# Designing a nanobody against a plant ubiquitin-like domain

Consider a phenylalanine at the end of a beta strand, a broad, greasy ring on a protein's surface. It belongs to our target, a ubiquitin-like domain-containing protein from Erythranthe guttata, in a site made of strands, loops and a neighbouring helix.

The target sequence is: MAAAGAQRVKEEKSEIIILNIQYNETGGQKYSFSTFTDVPLKEIFRKFCNNQDLIYGSIRFMIDGDRIRETQTPRDLKLEDGDLIDAFNDQIGGGCW

Our binder is a nanobody, and it starts as: EVQLVESGGGLVQPGGSLRLSCAASGVTFSFTIMGWFRQAPGKGREFVATHLEQLPSGRTNYADSVKGRFTISRDNAGNSVYLQMNSLRAEDTAVYYCLFLADMVEVNDKDLKYWGQGTQVTVSS

Folding the sequences together gives this model.
Amino acid sequence: MAAAGAQRVKEEKSEIIILNIQYNETGGQKYSFSTFTDVPLKEIFRKFCNNQDLIYGSIRFMIDGDRIRETQTPRDLKLEDGDLIDAFNDQIGGGCW
Amino acid sequence: EVQLVESGGGLVQPGGSLRLSCAASGVTFSFTIMGWFRQAPGKGREFVATHLEQLPSGRTNYADSVKGRFTISRDNAGNSVYLQMNSLRAEDTAVYYCLFLADMVEVNDKDLKYWGQGTQVTVSS
Repeated sequence: MAAAGAQRVKEEKSEIIILNIQYNETGGQKYSFSTFTDVPLKEIFRKFCNNQDLIYGSIRFMIDGDRIRETQTPRDLKLEDGDLIDAFNDQIGGGCW
Repeated sequence: EVQLVESGGGLVQPGGSLRLSCAASGVTFSFTIMGWFRQAPGKGREFVATHLEQLPSGRTNYADSVKGRFTISRDNAGNSVYLQMNSLRAEDTAVYYCLFLADMVEVNDKDLKYWGQGTQVTVSS
């Protein structure tokens, strides 16, 4: 019962999480990476694109069928260790129709 | 083959300081996160400190028990990590392990996590 003052809002702890990216355009190879749960995923996506010689911004990243906004963090999306992010080329062939 | 070599452990009196080093060799890829964990006898391995190399700037995190006393850093080449331990206490006695997390690896090609073999730190009068 002594801990009522200890319930002050603390900085949320930064935790290491391991996530996977699968690039579905080149045979579906999976890549594992690590980051903190409070770091925006765009940092990892930029590294992935650089590693794969892809233009950042030409790739959409999705989890469970939903597009990830690049400013979101693993904490925002409640991601867990081992979660899979799918990477696709943006719909370049999708014209104005 | 990746090898992590820890050094700098030893026996020190309370209030003393030690500087741990860990260097990776045999590596052709980079590490985004480097860190230190410790394990006291009969206990689980616990987090001590991490360094995240991310743009635009690096980030460090510490366990509450070591904040203000321990400082993690890495060298310019990015394949070595250091732990400066000041104001050491008996409860800091443990085997200290470095951890290197590969930046990004193909699954089935390389491991993501690399642990050192450990270096003993003993704080005793």

Numbering runs sequentially along each chain and follows no antibody scheme. All structures and outcomes here are model predictions, so experiments might tell a different story. Each trial mutates the running best, which at first is the starting design.

Trial 1. We begin in the binder's CDR1 with T32I, trading a hydroxyl for more hydrocarbon. The starting design has no reliable placement on the target, so T32 has no contacts we can name. The mutant scores below the start. It cannot be placed either, which leaves the result unexplained.

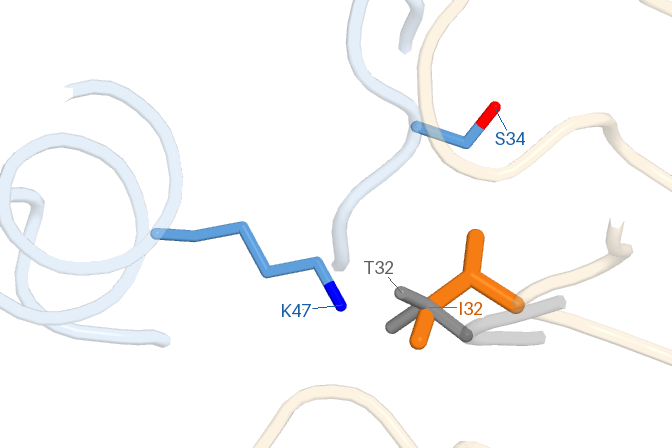
T32I with target residues S34 and K47; in close-ups the old side chain is gray, the new one orange and the target's residues blue. Each close-up shows one of several predicted models, with close polar atoms joined by dashes; a bond that most other predictions lack is treated as absent in the text.

Trial 2. Next come three CDR3 mutations, V105I, E106R and L112Y, at positions with no established partners. Together they are expected to hurt. The binding geometry stays uncertain, and we cannot separate the charge reversal from the two gains in bulk.

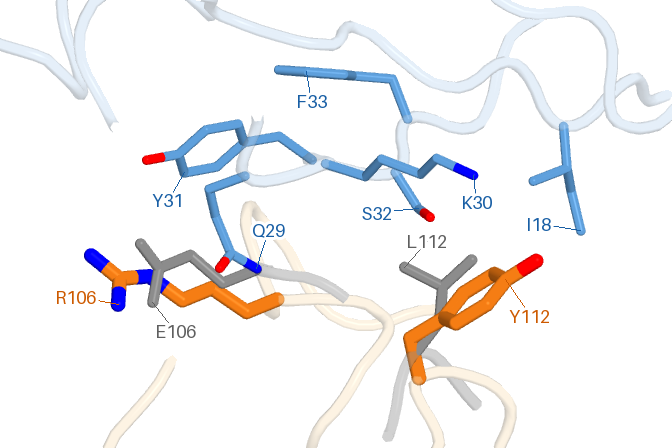
L112Y and E106R with target residues I18, Q29, K30, Y31, S32 and F33.

Trial 3. In CDR2, Q54L replaces a polar glutamine, its contacts unknown, with a hydrophobic leucine. The design scores about level with the start, which remains the running best. L54 does settle against the target's V39 and E43, though with no clear benefit.

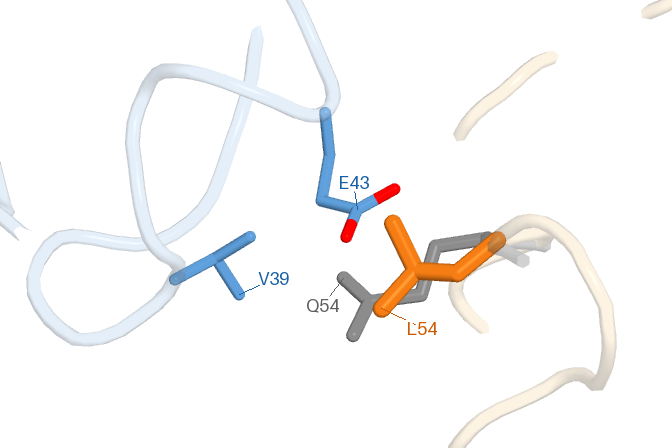
Q54L with target residues V39 and E43.

Trial 4. L112F puts an aromatic ring in CDR3, where the leucine has no assignable contacts. This variant is predicted to bind more weakly. No dependable arrangement emerges to tell us why.

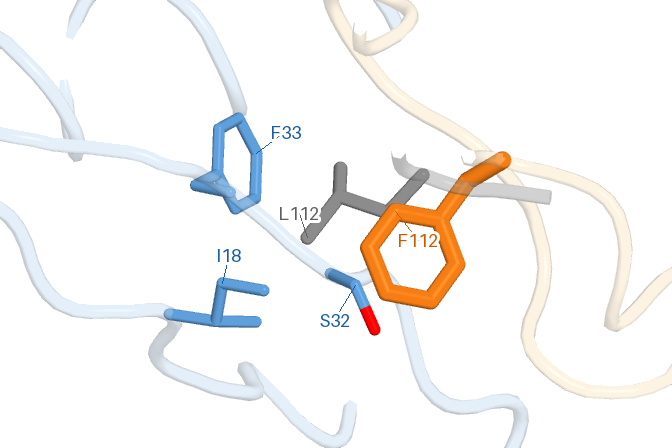
L112F with target residues I18, S32 and F33.

Trial 5. E106S and V107M remove a negative charge and lengthen its neighbour, in a CDR3 whose partners are still undefined. The pair scores below the running best. The complex remains unresolved, and neither mutation can be singled out.

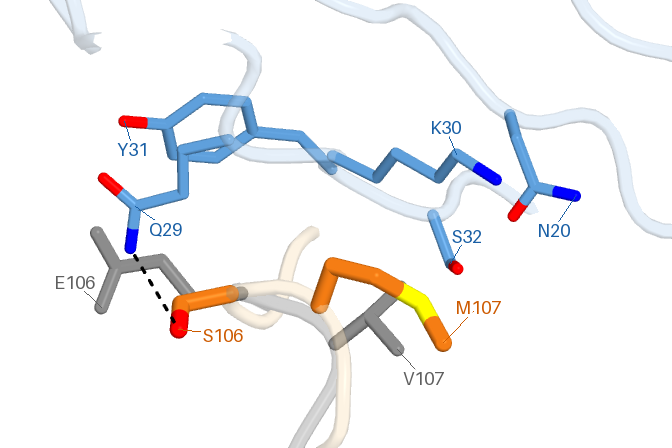
V107M and E106S with target residues N20, Q29, K30, Y31 and S32.

Trial 6. L101H exchanges another CDR3 leucine, also without known contacts, for a polar ring. The mutation is expected to hurt. Losing hydrophobic surface may matter, but we have no trustworthy structure to check that against.

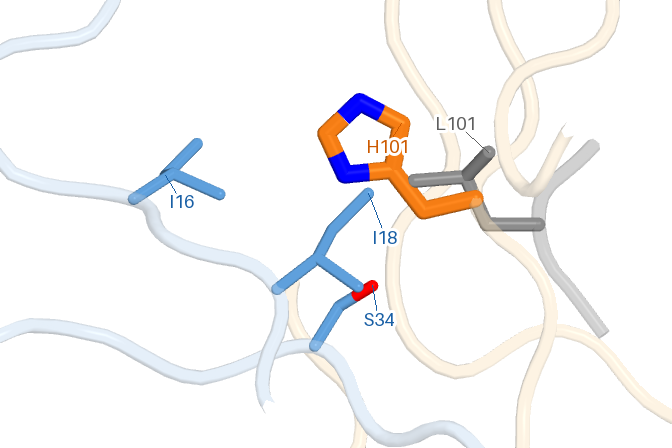
L101H with target residues I16, I18 and S34.

Trial 7. Now E106R appears alone, reversing the charge of a glutamate with no defined partner. The design is expected to be a stronger binder and becomes the running best. The nanobody takes up a definite position, with R106 lying against the target's Q29 and Y31. Arginine's long chain and flat, charged tip plausibly suit the tyrosine ring. In trial 2, its companions apparently masked the benefit.

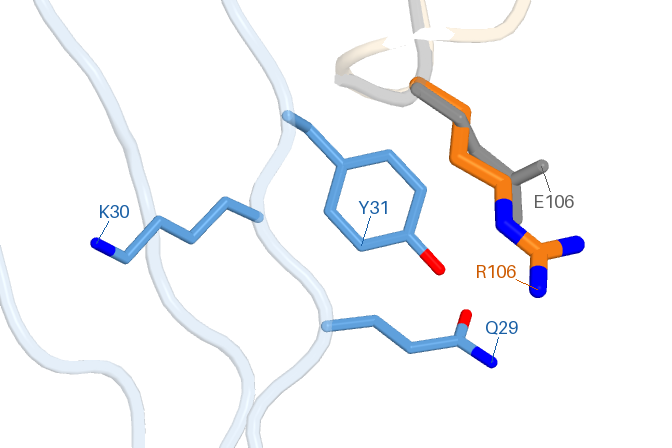
E106R with target residues Q29, K30 and Y31.

Trial 8. D103S and V107E both alter CDR3. D103 forms a salt bridge with the target's K47, while V107 touches the target's K30 and Y31 and shares a backbone hydrogen bond with K30. The mutant scores far below the running best, and its placement becomes uncertain. Breaking the salt bridge could be responsible, as could putting a charge where valine packed.

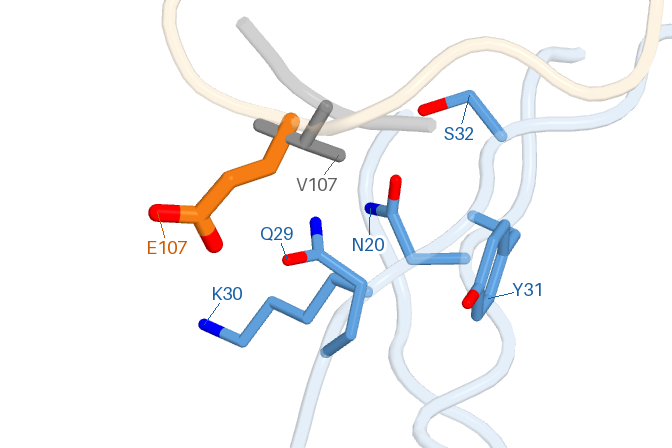
V107E with target residues N20, Q29, K30, Y31 and S32.

Trial 9. V107T keeps the branched shape of the valine resting on the target's K30 and Y31, but turns a methyl into a hydroxyl. It is predicted to bind more weakly, and the nanobody again loses its defined position. Perhaps the interface at this stage depends on that small hydrophobic contact.

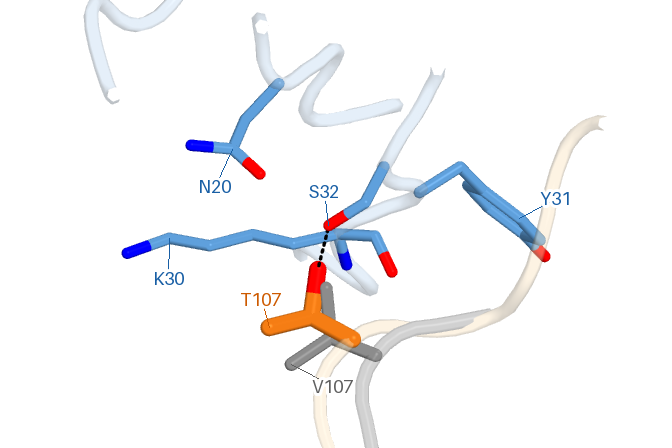
V107T with target residues N20, K30, Y31 and S32.

Trial 10. Here Q54L, M104I and V107T arrive together. On the target, Q54 only grazes V39, M104 sits among Y31, F33 and F48, and V107 lies along K30 and Y31. The combination is predicted to bind more tightly, and all three mutations carry forward. I104 keeps the aromatic contacts and adds the helix residues K47 and N51, while L54 meets V39 and E43. T107 gives up Y31 but keeps the backbone pairing and adds a hydrogen bond to K30's backbone. The binder's framework residue N61 also reaches the target's F36. Isoleucine may fit better between strand and helix, but it is never tested alone. Notice that its two companions brought no gain individually on earlier designs.

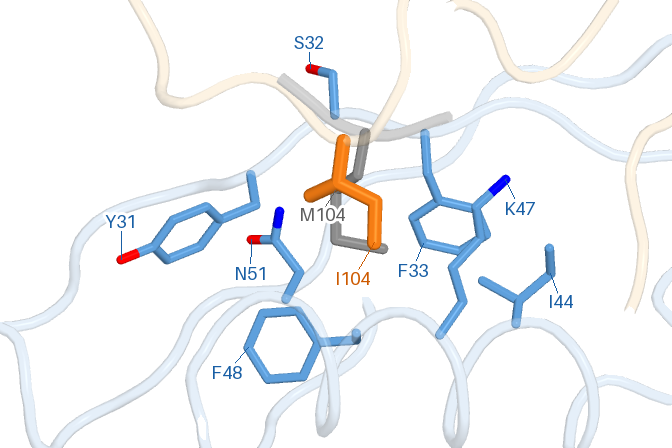
M104I with target residues Y31, S32, F33, I44, K47, F48 and N51.

Trial 11. P56D places an acid in CDR2, where proline makes no lasting contact with the target. The mutation is expected to help, and it joins the running best. D56 forms a salt bridge with the target's R46, and the binder's L55 now leans on R46 and K47. The likely reason is charge pairing with this basic helix face, perhaps aided by a freer backbone.

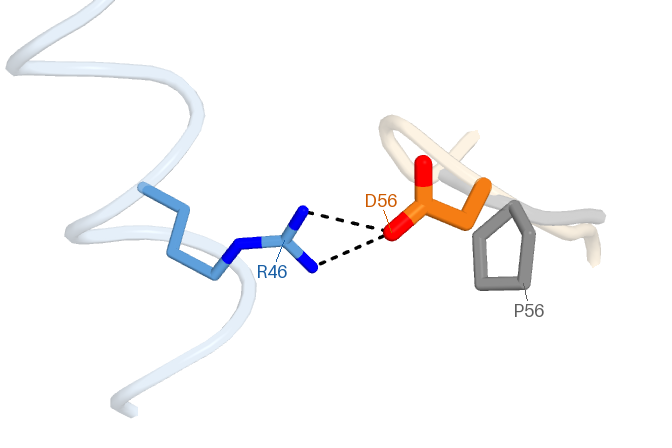
P56D with target residue R46.

Trial 12. T50A shrinks a CDR2 residue touching the target's F36, and L112F enlarges a CDR3 residue touching its I18, S32 and F33. The pair scores above the running best and is kept. A50 still meets F36, while F112 extends the old contacts to S34. Elsewhere, binder F37 gains target I16 and binder L52 gains target T35, while the binder's L55, L101 and K113 let go of K47, I16 and I18, respectively. The nanobody may be reseating itself on the strands. Since L112F alone scored lower in trial 4, any benefit from the ring seems to depend on context.

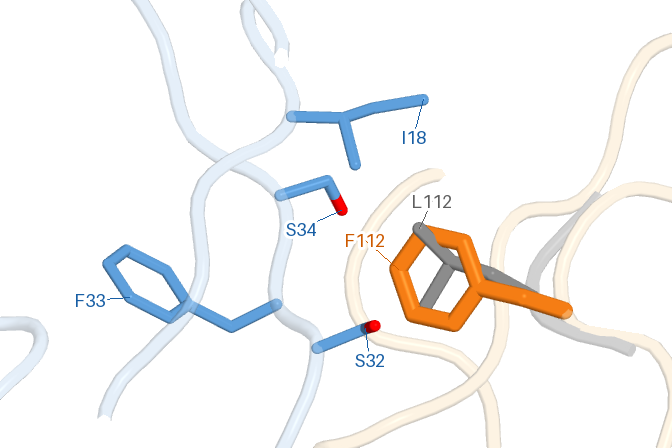
L112F with target residues I18, S32, F33 and S34.

Trial 13. L52F adds a ring in CDR2, and F112M removes one from CDR3. L52 touches the target's T35, F36 and V39, and F112 covers its I18 and S32 through S34. The result is expected to be a weaker binder. F52 adds I44, M112 loses S34, and contacts appear elsewhere, including a hydrogen bond from binder N61 to target D38. Crowding at 52 or a poorer fit at 112 could outweigh those additions, but the contacts do not settle it.

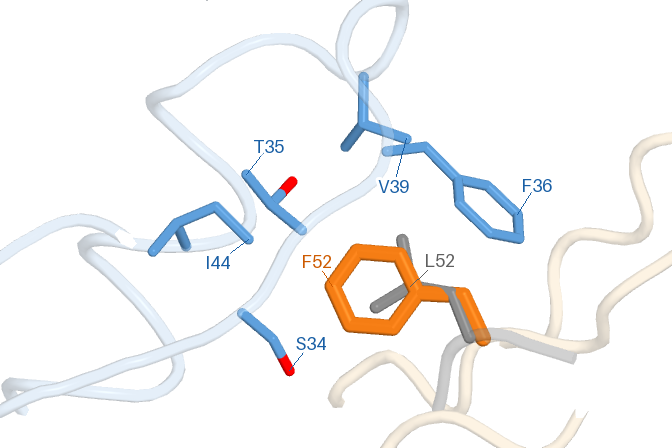
L52F with target residues S34, T35, F36, V39 and I44.

Trial 14. D56P restores proline in place of the aspartate paired with the target's R46. The reversal scores below the running best, so D56 stays. The salt bridge disappears, and the binder's L55 comes away from the target's R46 and N50. Together with trial 11, this suggests that aspartate holds this stretch of CDR2 against the helix.

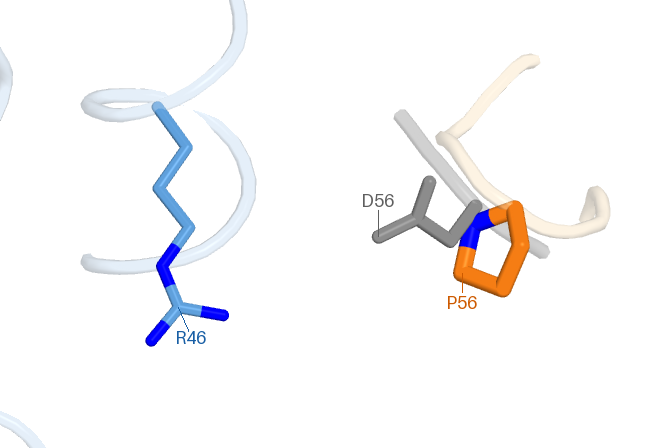
D56P with target residue R46.

Trial 15. Next door, L55I moves the branch point of a side chain resting on the target's R46 and N50. Predicted binding is essentially unchanged, and leucine is retained. I55 touches R46 and K47, apparently exchanging one helix contact for a comparable one.

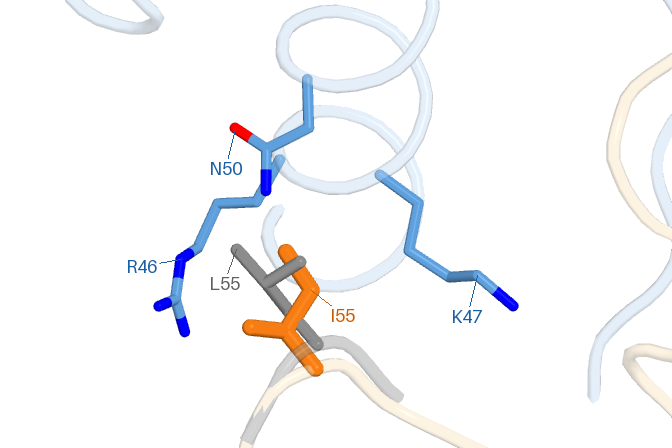
L55I with target residues R46, K47 and N50.

Trial 16. R59K swaps positive side chains in CDR2, where arginine lies on the target's F36 and V39 and forms a salt bridge with D38. The variant scores about the same, so arginine stays. K59 preserves all those interactions, suggesting that either long, basic residue serves. Meanwhile binder N61 gains a hydrogen bond to D38, and binder F112 slips off the target's F33 and S34.

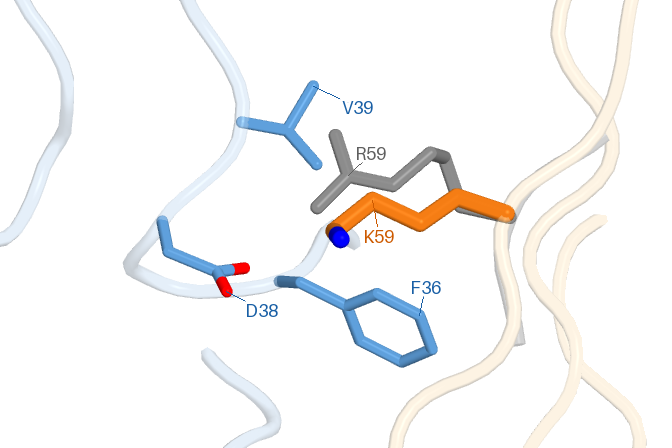
R59K with target residues F36, D38 and V39.

The overall best is the design from trial 12, carrying T50A, Q54L, P56D, M104I, E106R, V107T and L112F. It scores far above the start, and its interface is predicted with confidence.

Its sequence is: EVQLVESGGGLVQPGGSLRLSCAASGVTFSFTIMGWFRQAPGKGREFVAAHLELLDSGRTNYADSVKGRFTISRDNAGNSVYLQMNSLRAEDTAVYYCLFLADIVRTNDKDFKYWGQGTQVTVSS

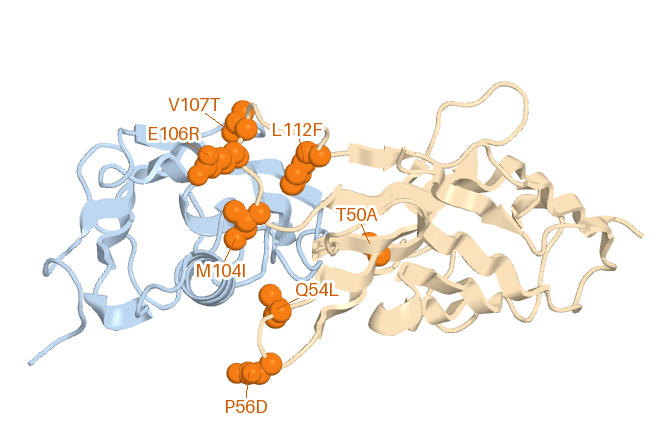
The whole final complex, with the target pale blue, the binder pale orange and side chains that differ from the start as orange spheres.

So what does this target want? Along its strands, the predictions favor a CDR3 that pairs backbone to backbone, binder V105 with target S32 and binder T107 with target K30. They favor arginine at binder position 106 against Q29 and Y31, and a branched hydrophobic residue at 104 among Y31, F33 and F48. Phenylalanine at 112 and alanine at 50 are favored as a pair, with the binder's I33, A50 and L52 gathered around F36, the target ring we began with.

At the helix, the predictions favor acids facing bases: binder D56 with target R46, and binder D103 with target K47. Position 55 accepts leucine or isoleucine, and position 59 accepts arginine or lysine opposite the target's D38. Of all these choices, R106 and D56 have the cleanest support, because single mutations isolate them.

The predictions argue against proline at 56, against removing the acid at 103 while adding one at 107, and against combining phenylalanine at 52 with methionine at 112. Isoleucine at 32 and histidine at 101 are also disfavored, though tried only on the starting design. Threonine at 107 and phenylalanine at 112 are favored only in company, so judge each alongside the rest of the interface.